Researcher: The target is a bacterial aspartyl protease, with this sequence: MGLTQLTVRIANPTDATQYRDIEFIVDSGAVYTVAPKKMLKEIGIKPRSKRTFILANGEKFERRLGTAEFEYKGTRGGASVVFGEEGDFPLLGVTTLEALGLIFDALHQELKPALMIMAAASDRAKSRTDNHEIHSS

The starting nanobody, numbered sequentially along its chain, is: QVQLVESGGALVQPGGSLRLSCAASGFTGPIKIFRWYRQAPGKEREWVAGMAGSGTFISYEDSVKGRFTISRDDARNTVYLQMNSLKPEDTAVYYCNVYNSDIYWGQGTQVTVSS

Computed backbone of the complex, before any changes:
């Protein structure tokens, strides 16, 4: 099977008391998270823009996007969310995973905390250089 | 090579039943979503039914609820659409659709409901 599903809180970014806990299919191949539009409207998330998507056969379709606050195991992050229509399933996309500090390990079909790779690699490289300087303290 | 092969389309009387099959092969990762769509002549393609690969998100378009059932056989990597109480308005080409990171379509199978 190997399909990863995860319960994540999705909330109104301007009112944390408006939220739902949603089971998503983790999808590292999707840019944006998709959630049911009825639920998004119920928690007061407003559509802010439109996005045209192109299917493999060249067919186009349009969806609305809004902004939501996501929370998982105490970590919070803001990301765009697609207002899902009938036939769309709850998908947890890459931008939300990154906002939550997570990466998907496709080999083991599991989520792992991201090292703050750009910041941590920069800090680690700088810290190794500064460790030589810090050793003087 | 990814392949989706539908079968089971036929001519059937109103009130009859059919089972459509979609055999999926060539996928390297888990299929995340299985879907059935249909397209009647002169109409836009419409979603009919869908399920997650885990089976936890089964849903149907309102006009087919209670008449159609989507299911799968993991051993054969095959998804089915059981269609009962068929009506003339169910006449369409039925397409299998899967999502695993890209979207893939089958060739379609013709269902005709007519007396």
């Amino acid at each position: 099977m190997g399909l990863t599903q995860l319960t994540v809180r999705i909330a109104n970014p301007t009112d944390a008391t408006q939220y739902r806990d949603i089971e998503f299919i983790v999808d590292s191949g999707a840019v944006y998270t998709v959630a049911p539009k009825k639920m998004l409207k119920e928690i007061g998330i407003k559509p802010r823009s439109k996005r045209t998507f192109i299917l493999a056969n060249g067919e186009k379709f349009e969806r609305r996007l809004g902004t939501a606050e996501f929370e998982y195991k105490g970590t919070r992050g803001g990301a765009s969310v697609v207002f899902g229509e009938e036939g769309d399933f709850p998908l947890l996309g890459v931008t939300t995973l990154e906002a939550l500090g997570l990466i998907f390990d496709a080999l083991h079909q599991e989520l792992k905390p991201a090292l703050m790779i750009m910041a941590a690699a920069s800090d680690r490289a700088k810290s190794r250089t500064d460790n030589h300087e810090i050793h003087s303290s | 090579q990814v392949q989706l092969v539908e079968s089971g389309g036929a001519l059937v009387q109103p009130g009859g039943s059919l089972r459509l099959s979609c055999a999926a092969s060539g996928f390297t990762g888990p299929i995340k979503i299985f879907r059935w769509y249909r397209q009647a002549p002169g109409k836009e393609r419409e979603w009919v039914a869908g399920m997650a690969g885990s089976g936890t998100f089964i849903s149907y378009e309102d006009s087919v609820k209670g008449r159609f059932t989507i299911s799968r056989d993991d051993a054969r990597n095959t998804v089915y659409l059981q269609m009962n109480s068929l009506k003339p308005e169910d006449t369409a080409v039925y397409y299998c659709n899967v999502y695993n990171s890209d979207i893939y379509w089958g060739q379609g199978t013709q269902v005709t409901v007519s007396s």

Modeller: All the structures and binding outcomes here come from computational prediction, and none is measured.

Researcher: What does R35N, in the binder's CDR1, do?

Modeller: It ranks worse than the starting design, which remains our template. Arg35 hydrogen-bonds to the backbone of Gly87 in a target loop, whereas the mutant has no reliable docked position. Asparagine can also donate hydrogen bonds, but it is probably too short to reach that loop.

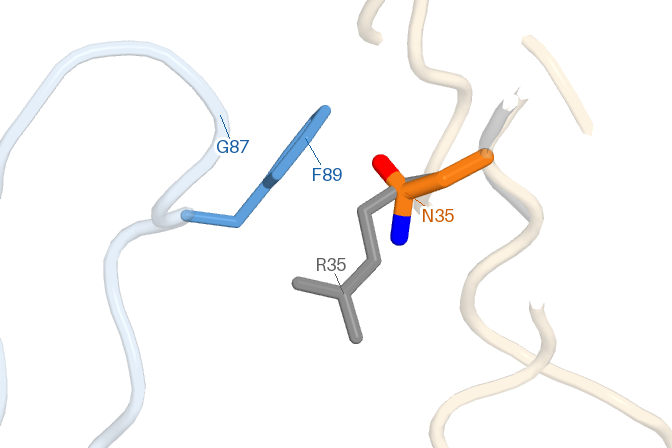
R35N overlaid on the template's pose near target Gly87 and Phe89, with the old side chain gray, the new one orange and target residues blue. These views use one predicted model apiece and draw its polar contacts as dashes; only those that persist from model to model count as bonds in the text.

Researcher: How about F57W/S101N, in CDR2 and CDR3?

Modeller: The ranking is essentially unchanged, so the template stays. Phe57 rests against the target's Glu23, Ile25 and Phe89. Tryptophan adds a hydrogen bond to Glu23 and reaches Pro90 but gives up Ile25, which may be an even trade. Binder residue 101 only grazes the target as either serine or asparagine.

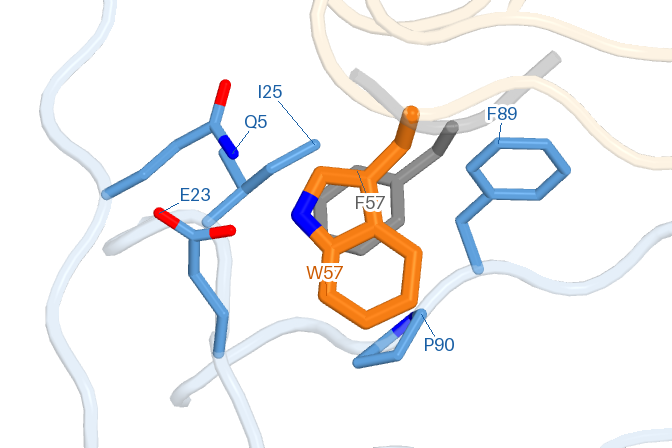
F57W beside target Gln5, Glu23, Ile25, Phe89 and Pro90.

Researcher: And F57Y with Y99M in CDR3?

Modeller: This pair comes out behind in the prediction, without a dependable pose. Tyr99 hydrogen-bonds to target Asp27 and lies against both it and Leu91. Methionine lacks the hydroxyl for that bond, a plausible cause, though I can't separate it from the hydroxyl added at binder position 57.

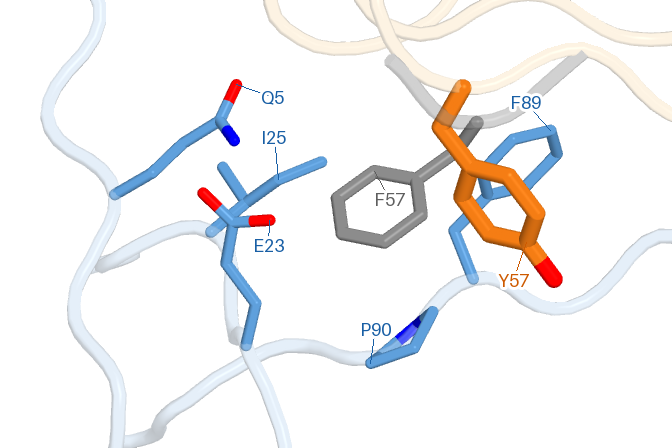
F57Y superimposed on the template's pose, with target Gln5, Glu23, Ile25, Phe89 and Pro90.

Researcher: What happens with S54D/F57M, both in CDR2?

Modeller: Predicted binding is much stronger, and this mutant becomes the template. Asp54 keeps the hydrogen bond that serine makes to target Gln5. Met57 leaves Glu23, holds on to Ile25 and Phe89, and adds Gln5 and Pro90. A flexible, nonpolar chain may fit this largely hydrophobic patch better than a rigid ring, but neither mutation is tested alone. The binder's Arg35 also settles against Phe89, and the gain comes despite binder Glu61 approaching the like-charged target Glu86.

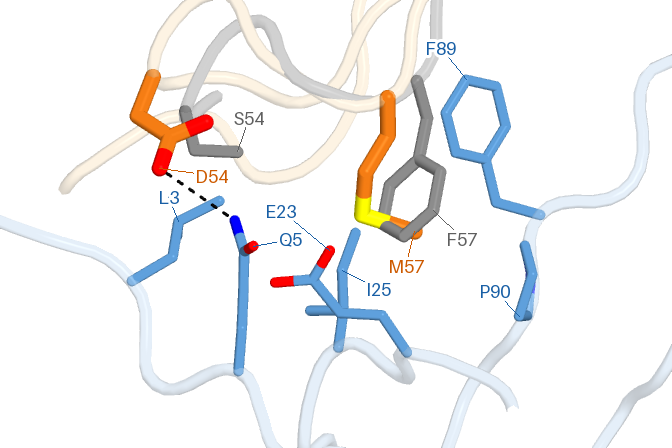
S54D/F57M among target Leu3, Gln5, Glu23, Ile25, Phe89 and Pro90.

Researcher: What about I33H in CDR1 together with M51T in CDR2?

Modeller: The predicted effect is strongly negative, and no convincing complex forms. In the template, Ile33 sits against target Phe89 while Met51 just brushes it. Both replacements are more polar, which probably suits that aromatic ring poorly, though either could be responsible.

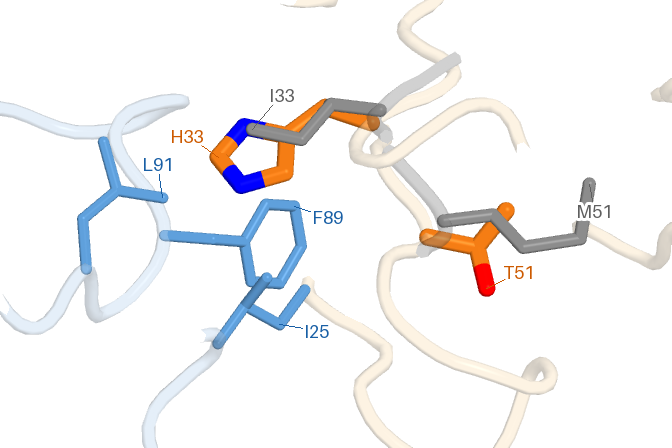
I33H/M51T with target Ile25, Phe89 and Leu91.

Researcher: How does G50D/G53S, in CDR2, fare?

Modeller: It ranks far worse, with its placement on the target uncertain. The binder's Gly50 lightly touches target Phe89, and Gly53 lightly touches Leu3. I suspect there is little room for a charged side chain beside Phe89, but the serine could contribute too.

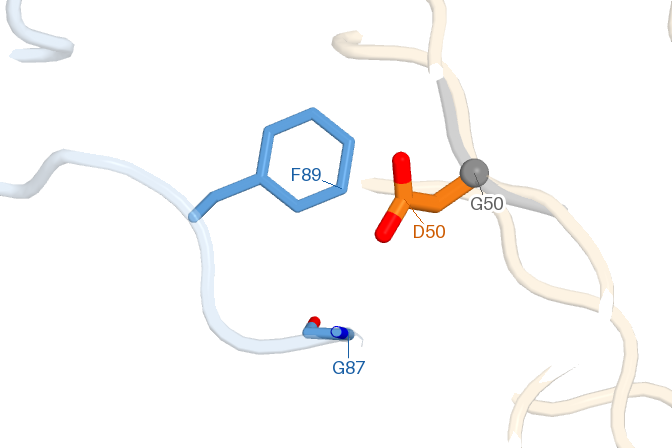
G50D placed on the template's pose beside target Gly87 and Phe89.

Researcher: What if the binder carries I33N/M51E?

Modeller: Predicted affinity is much lower, again with no trustworthy pose. A polar amide and a negative charge replace hydrophobic side chains near target Phe89. As with I33H/M51T, this suggests the region needs nonpolar partners, without showing which position matters more.

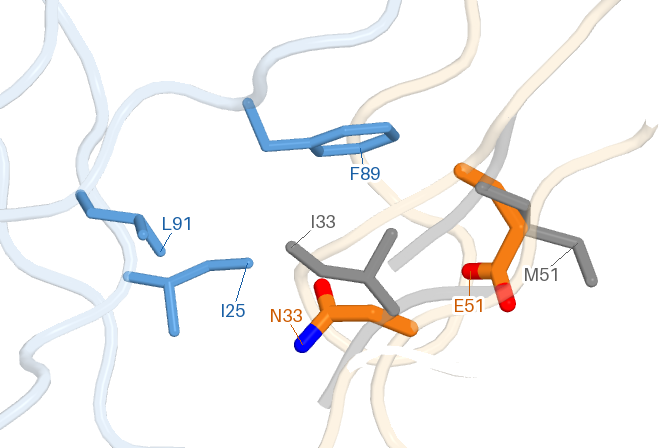
I33N/M51E overlaid on the template's pose, near target Ile25, Phe89 and Leu91.

Researcher: And R35T/G53Y?

Modeller: The mutant falls behind the template in the prediction. Thr35 makes no lasting contact, so arginine's hydrogen bond to target Gly87 and its packing on Phe89 both disappear. Tyr53, for all its bulk, only skims target Leu3. Elsewhere, binder Asp54 bonds to Leu3's backbone, Ser101 engages target Asp27 and Gly29, and the like-charge pairing with Glu86 goes, yet these don't compensate. Given R35N, losing arginine's reach is the likelier cause.

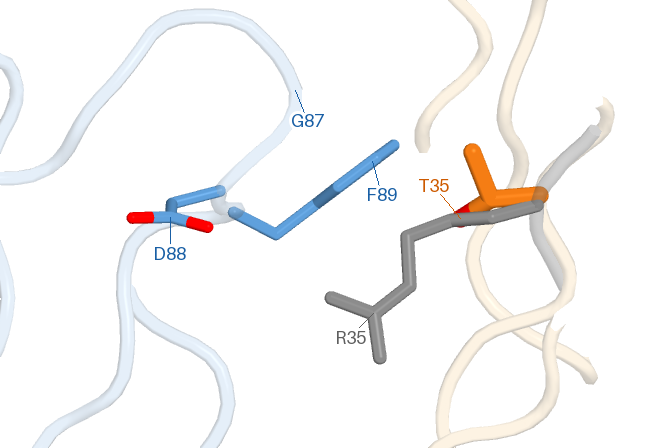
R35T next to target Gly87, Asp88 and Phe89.

Researcher: What comes of I31W in CDR1 plus Y99N?

Modeller: It ranks much worse and has no well-defined binding position. Ile31 has only a glancing contact with target Leu3, whereas Tyr99 both hydrogen-bonds to Asp27 and leans on it. The bulky tryptophan or the shorter asparagine could each disturb the fit.

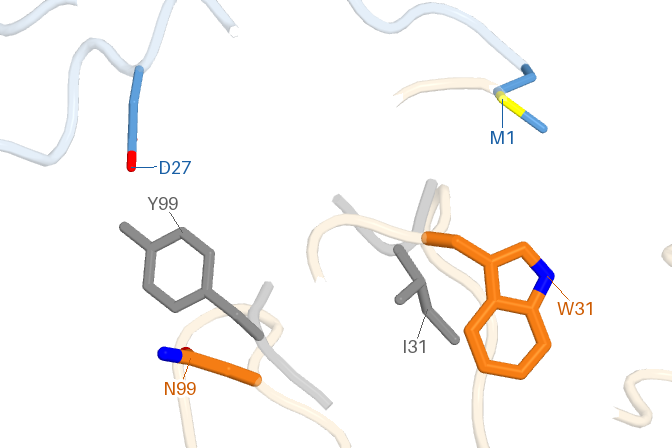
I31W/Y99N with target Met1 and Asp27.

Researcher: Then what does Y99N do alone?

Modeller: Predicted binding is far weaker, so this mutation is enough for a large loss without I31W. Asn99 has no stable contact with the target. The rest of the binder shifts: Arg35 trades target Phe89 for packing on Gly87 and a salt bridge with Asp88, Ala52 meets Phe89, and Asp54 loses its bond to Gln5. Tyrosine seems to matter because its ring carries a hydroxyl all the way to Asp27. Asparagine lacks that reach, and methionine lacks the donor.

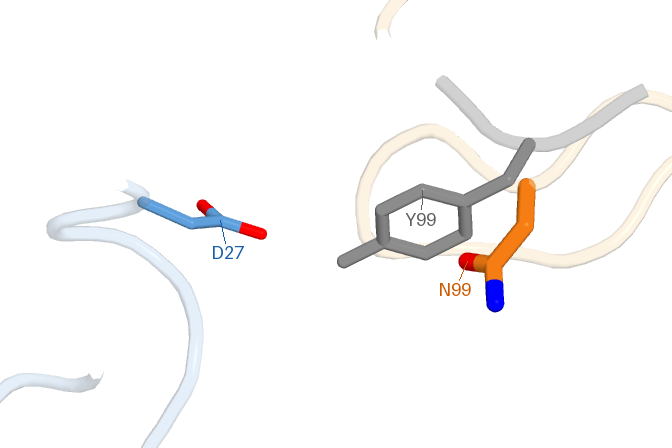
Y99N beside target Asp27.

Researcher: How about K32L, in CDR1?

Modeller: Predicted affinity is higher, and K32L joins the template. Lys32 touches target Leu3 and forms a salt bridge with Asp27. Leucine gives up the salt bridge but packs against Leu3, Ile25 and Asp27. Meanwhile binder Ser101 gains a hydrogen bond to Asp27, and Arg35 slips off Phe89. An exposed salt bridge is often worth little because water competes for the charges. Covering hydrophobic surface may be worth more here, especially with Asp27 finding another partner.

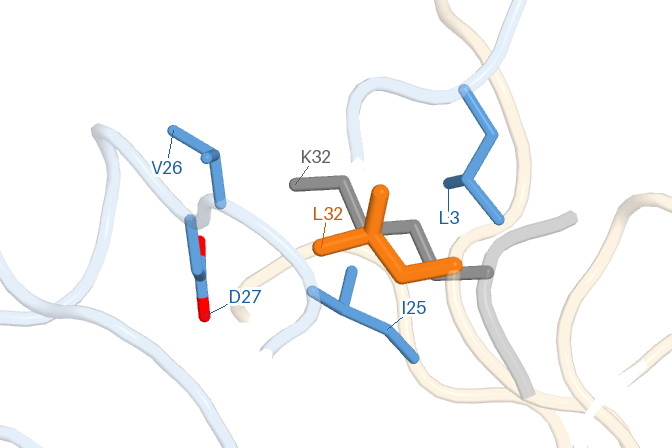
K32L among target Leu3, Ile25, Val26 and Asp27.

Researcher: What does D102N, in CDR3, change?

Modeller: The predicted effect is neutral, so the template keeps aspartate. Asp102 only brushes target Ala56, and asparagine makes no persistent contact. This position appears too peripheral for the loss of charge to matter.

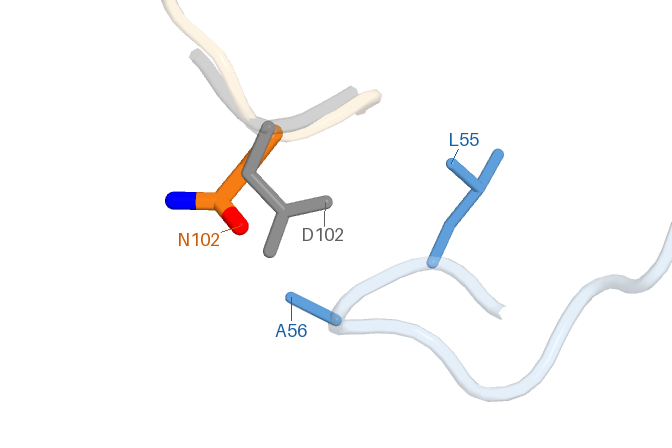
D102N near target Leu55 and Ala56.

Researcher: And I33R?

Modeller: It comes out far behind in the prediction, with no credible docking. This time Ile33 is the only residue changed, and a long, charged side chain replaces its hydrophobic contact with target Phe89. Together with the histidine and asparagine mutants, that points to a need for a compact, nonpolar residue here.

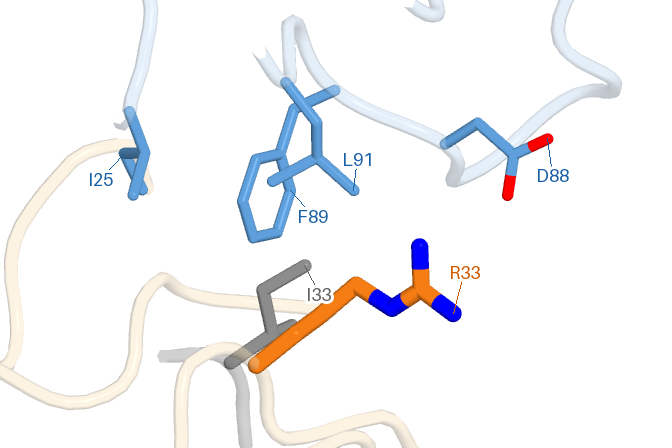
I33R with target Ile25, Asp88, Phe89 and Leu91.

Researcher: What about G29R in CDR1 with G53A?

Modeller: This mutant ranks better and becomes the template. Binder position 29 has no consistent target contact as glycine or arginine, and Ala53 grazes target Leu3 much as glycine does. Elsewhere, Ile33 gains packing on target Ile25, while Asp54 loses its hydrogen bond to Gln5. The mutated residues' own contacts don't explain the gain. Replacing glycines might stiffen the loops, but that is a guess, and neither mutation can be credited alone.

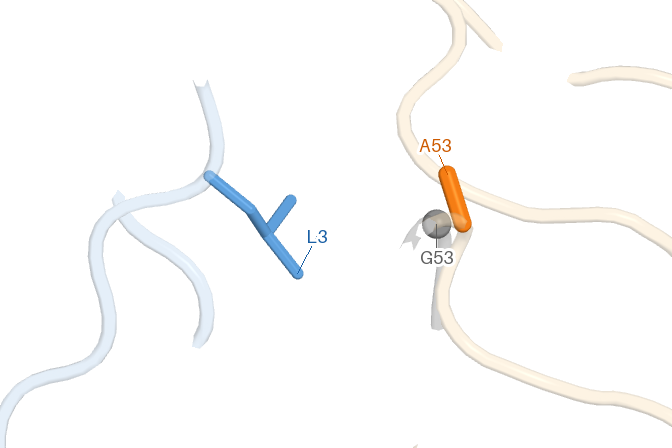
G53A beside target Leu3.

Researcher: How does G50V do?

Modeller: The predicted effect is negative and large, so Gly50 stays. Valine does pack against target Phe89, which glycine hardly reaches. Binder Asp54 also regains its bond to Gln5, and Met57 picks up Glu23. However, Leu32 loses target Leu3, Ile33 loses Ile25, and Met57 loses Pro90. The added bulk seems to nudge the binder off its other hydrophobic contacts. A lack of room would also fit the mutant carrying G50D.

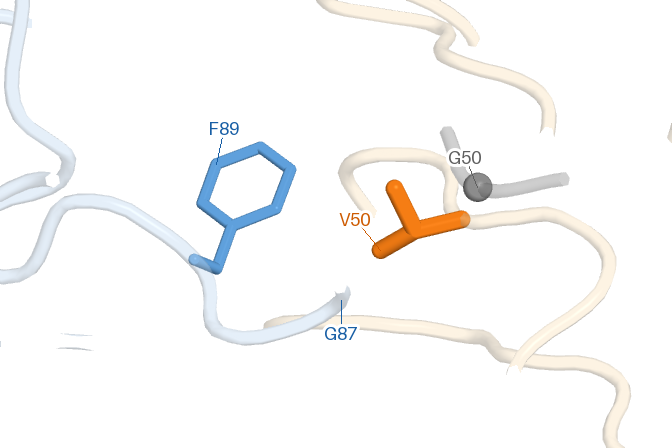
G50V next to target Gly87 and Phe89.

Researcher: Which design is best overall?

Modeller: The one carrying G29R/K32L/G53A/S54D/F57M, which ranks far better than the start and has a confidently predicted interface. Its sequence is: QVQLVESGGALVQPGGSLRLSCAASGFTRPILIFRWYRQAPGKEREWVAGMAADGTMISYEDSVKGRFTISRDDARNTVYLQMNSLKPEDTAVYYCNVYNSDIYWGQGTQVTVSS

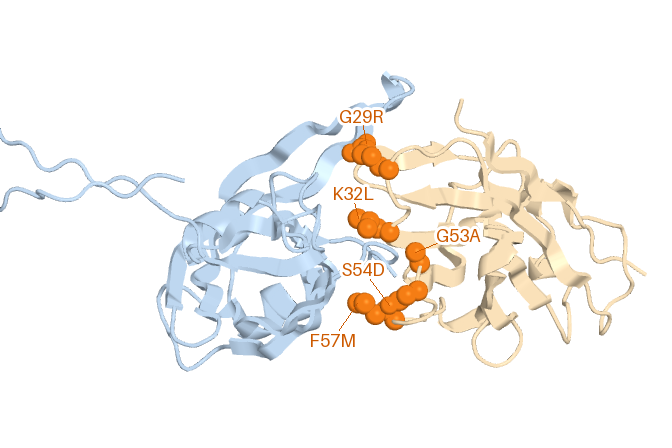
The final complex, with the target pale blue, the binder pale orange and side chains that differ from the start as orange spheres.

Researcher: So what does this target want from a binder?

Modeller: The predictions favor nonpolar cover for the target's Leu3, Ile25, Phe89 and Pro90. The binder supplies it with Leu32 on Leu3, compact Ile33 on Ile25 and Phe89, and flexible Met57 on Ile25, Phe89 and Pro90, although methionine's benefit is seen only alongside Asp54.

They also favor hydrogen-bond donors with enough reach. Binder Tyr99 bonds to target Asp27, with support from Ser101, and packs on Leu91. Arg35 extends to the backbone of target Gly87 and lies against Phe89. Other contacts have no mutant to test them: binder Trp47 on target Glu86 and Gly87, Thr56 bonding to Gln5, and Ile103 on Leu55 and Phe61.

On the binder, the predictions argue against polar or charged residues at 33, short side chains at 35, losing the tyrosine at 99, and added bulk at 50. They don't require a salt bridge to target Asp27, and they favor a new contact only when the surrounding fit survives it.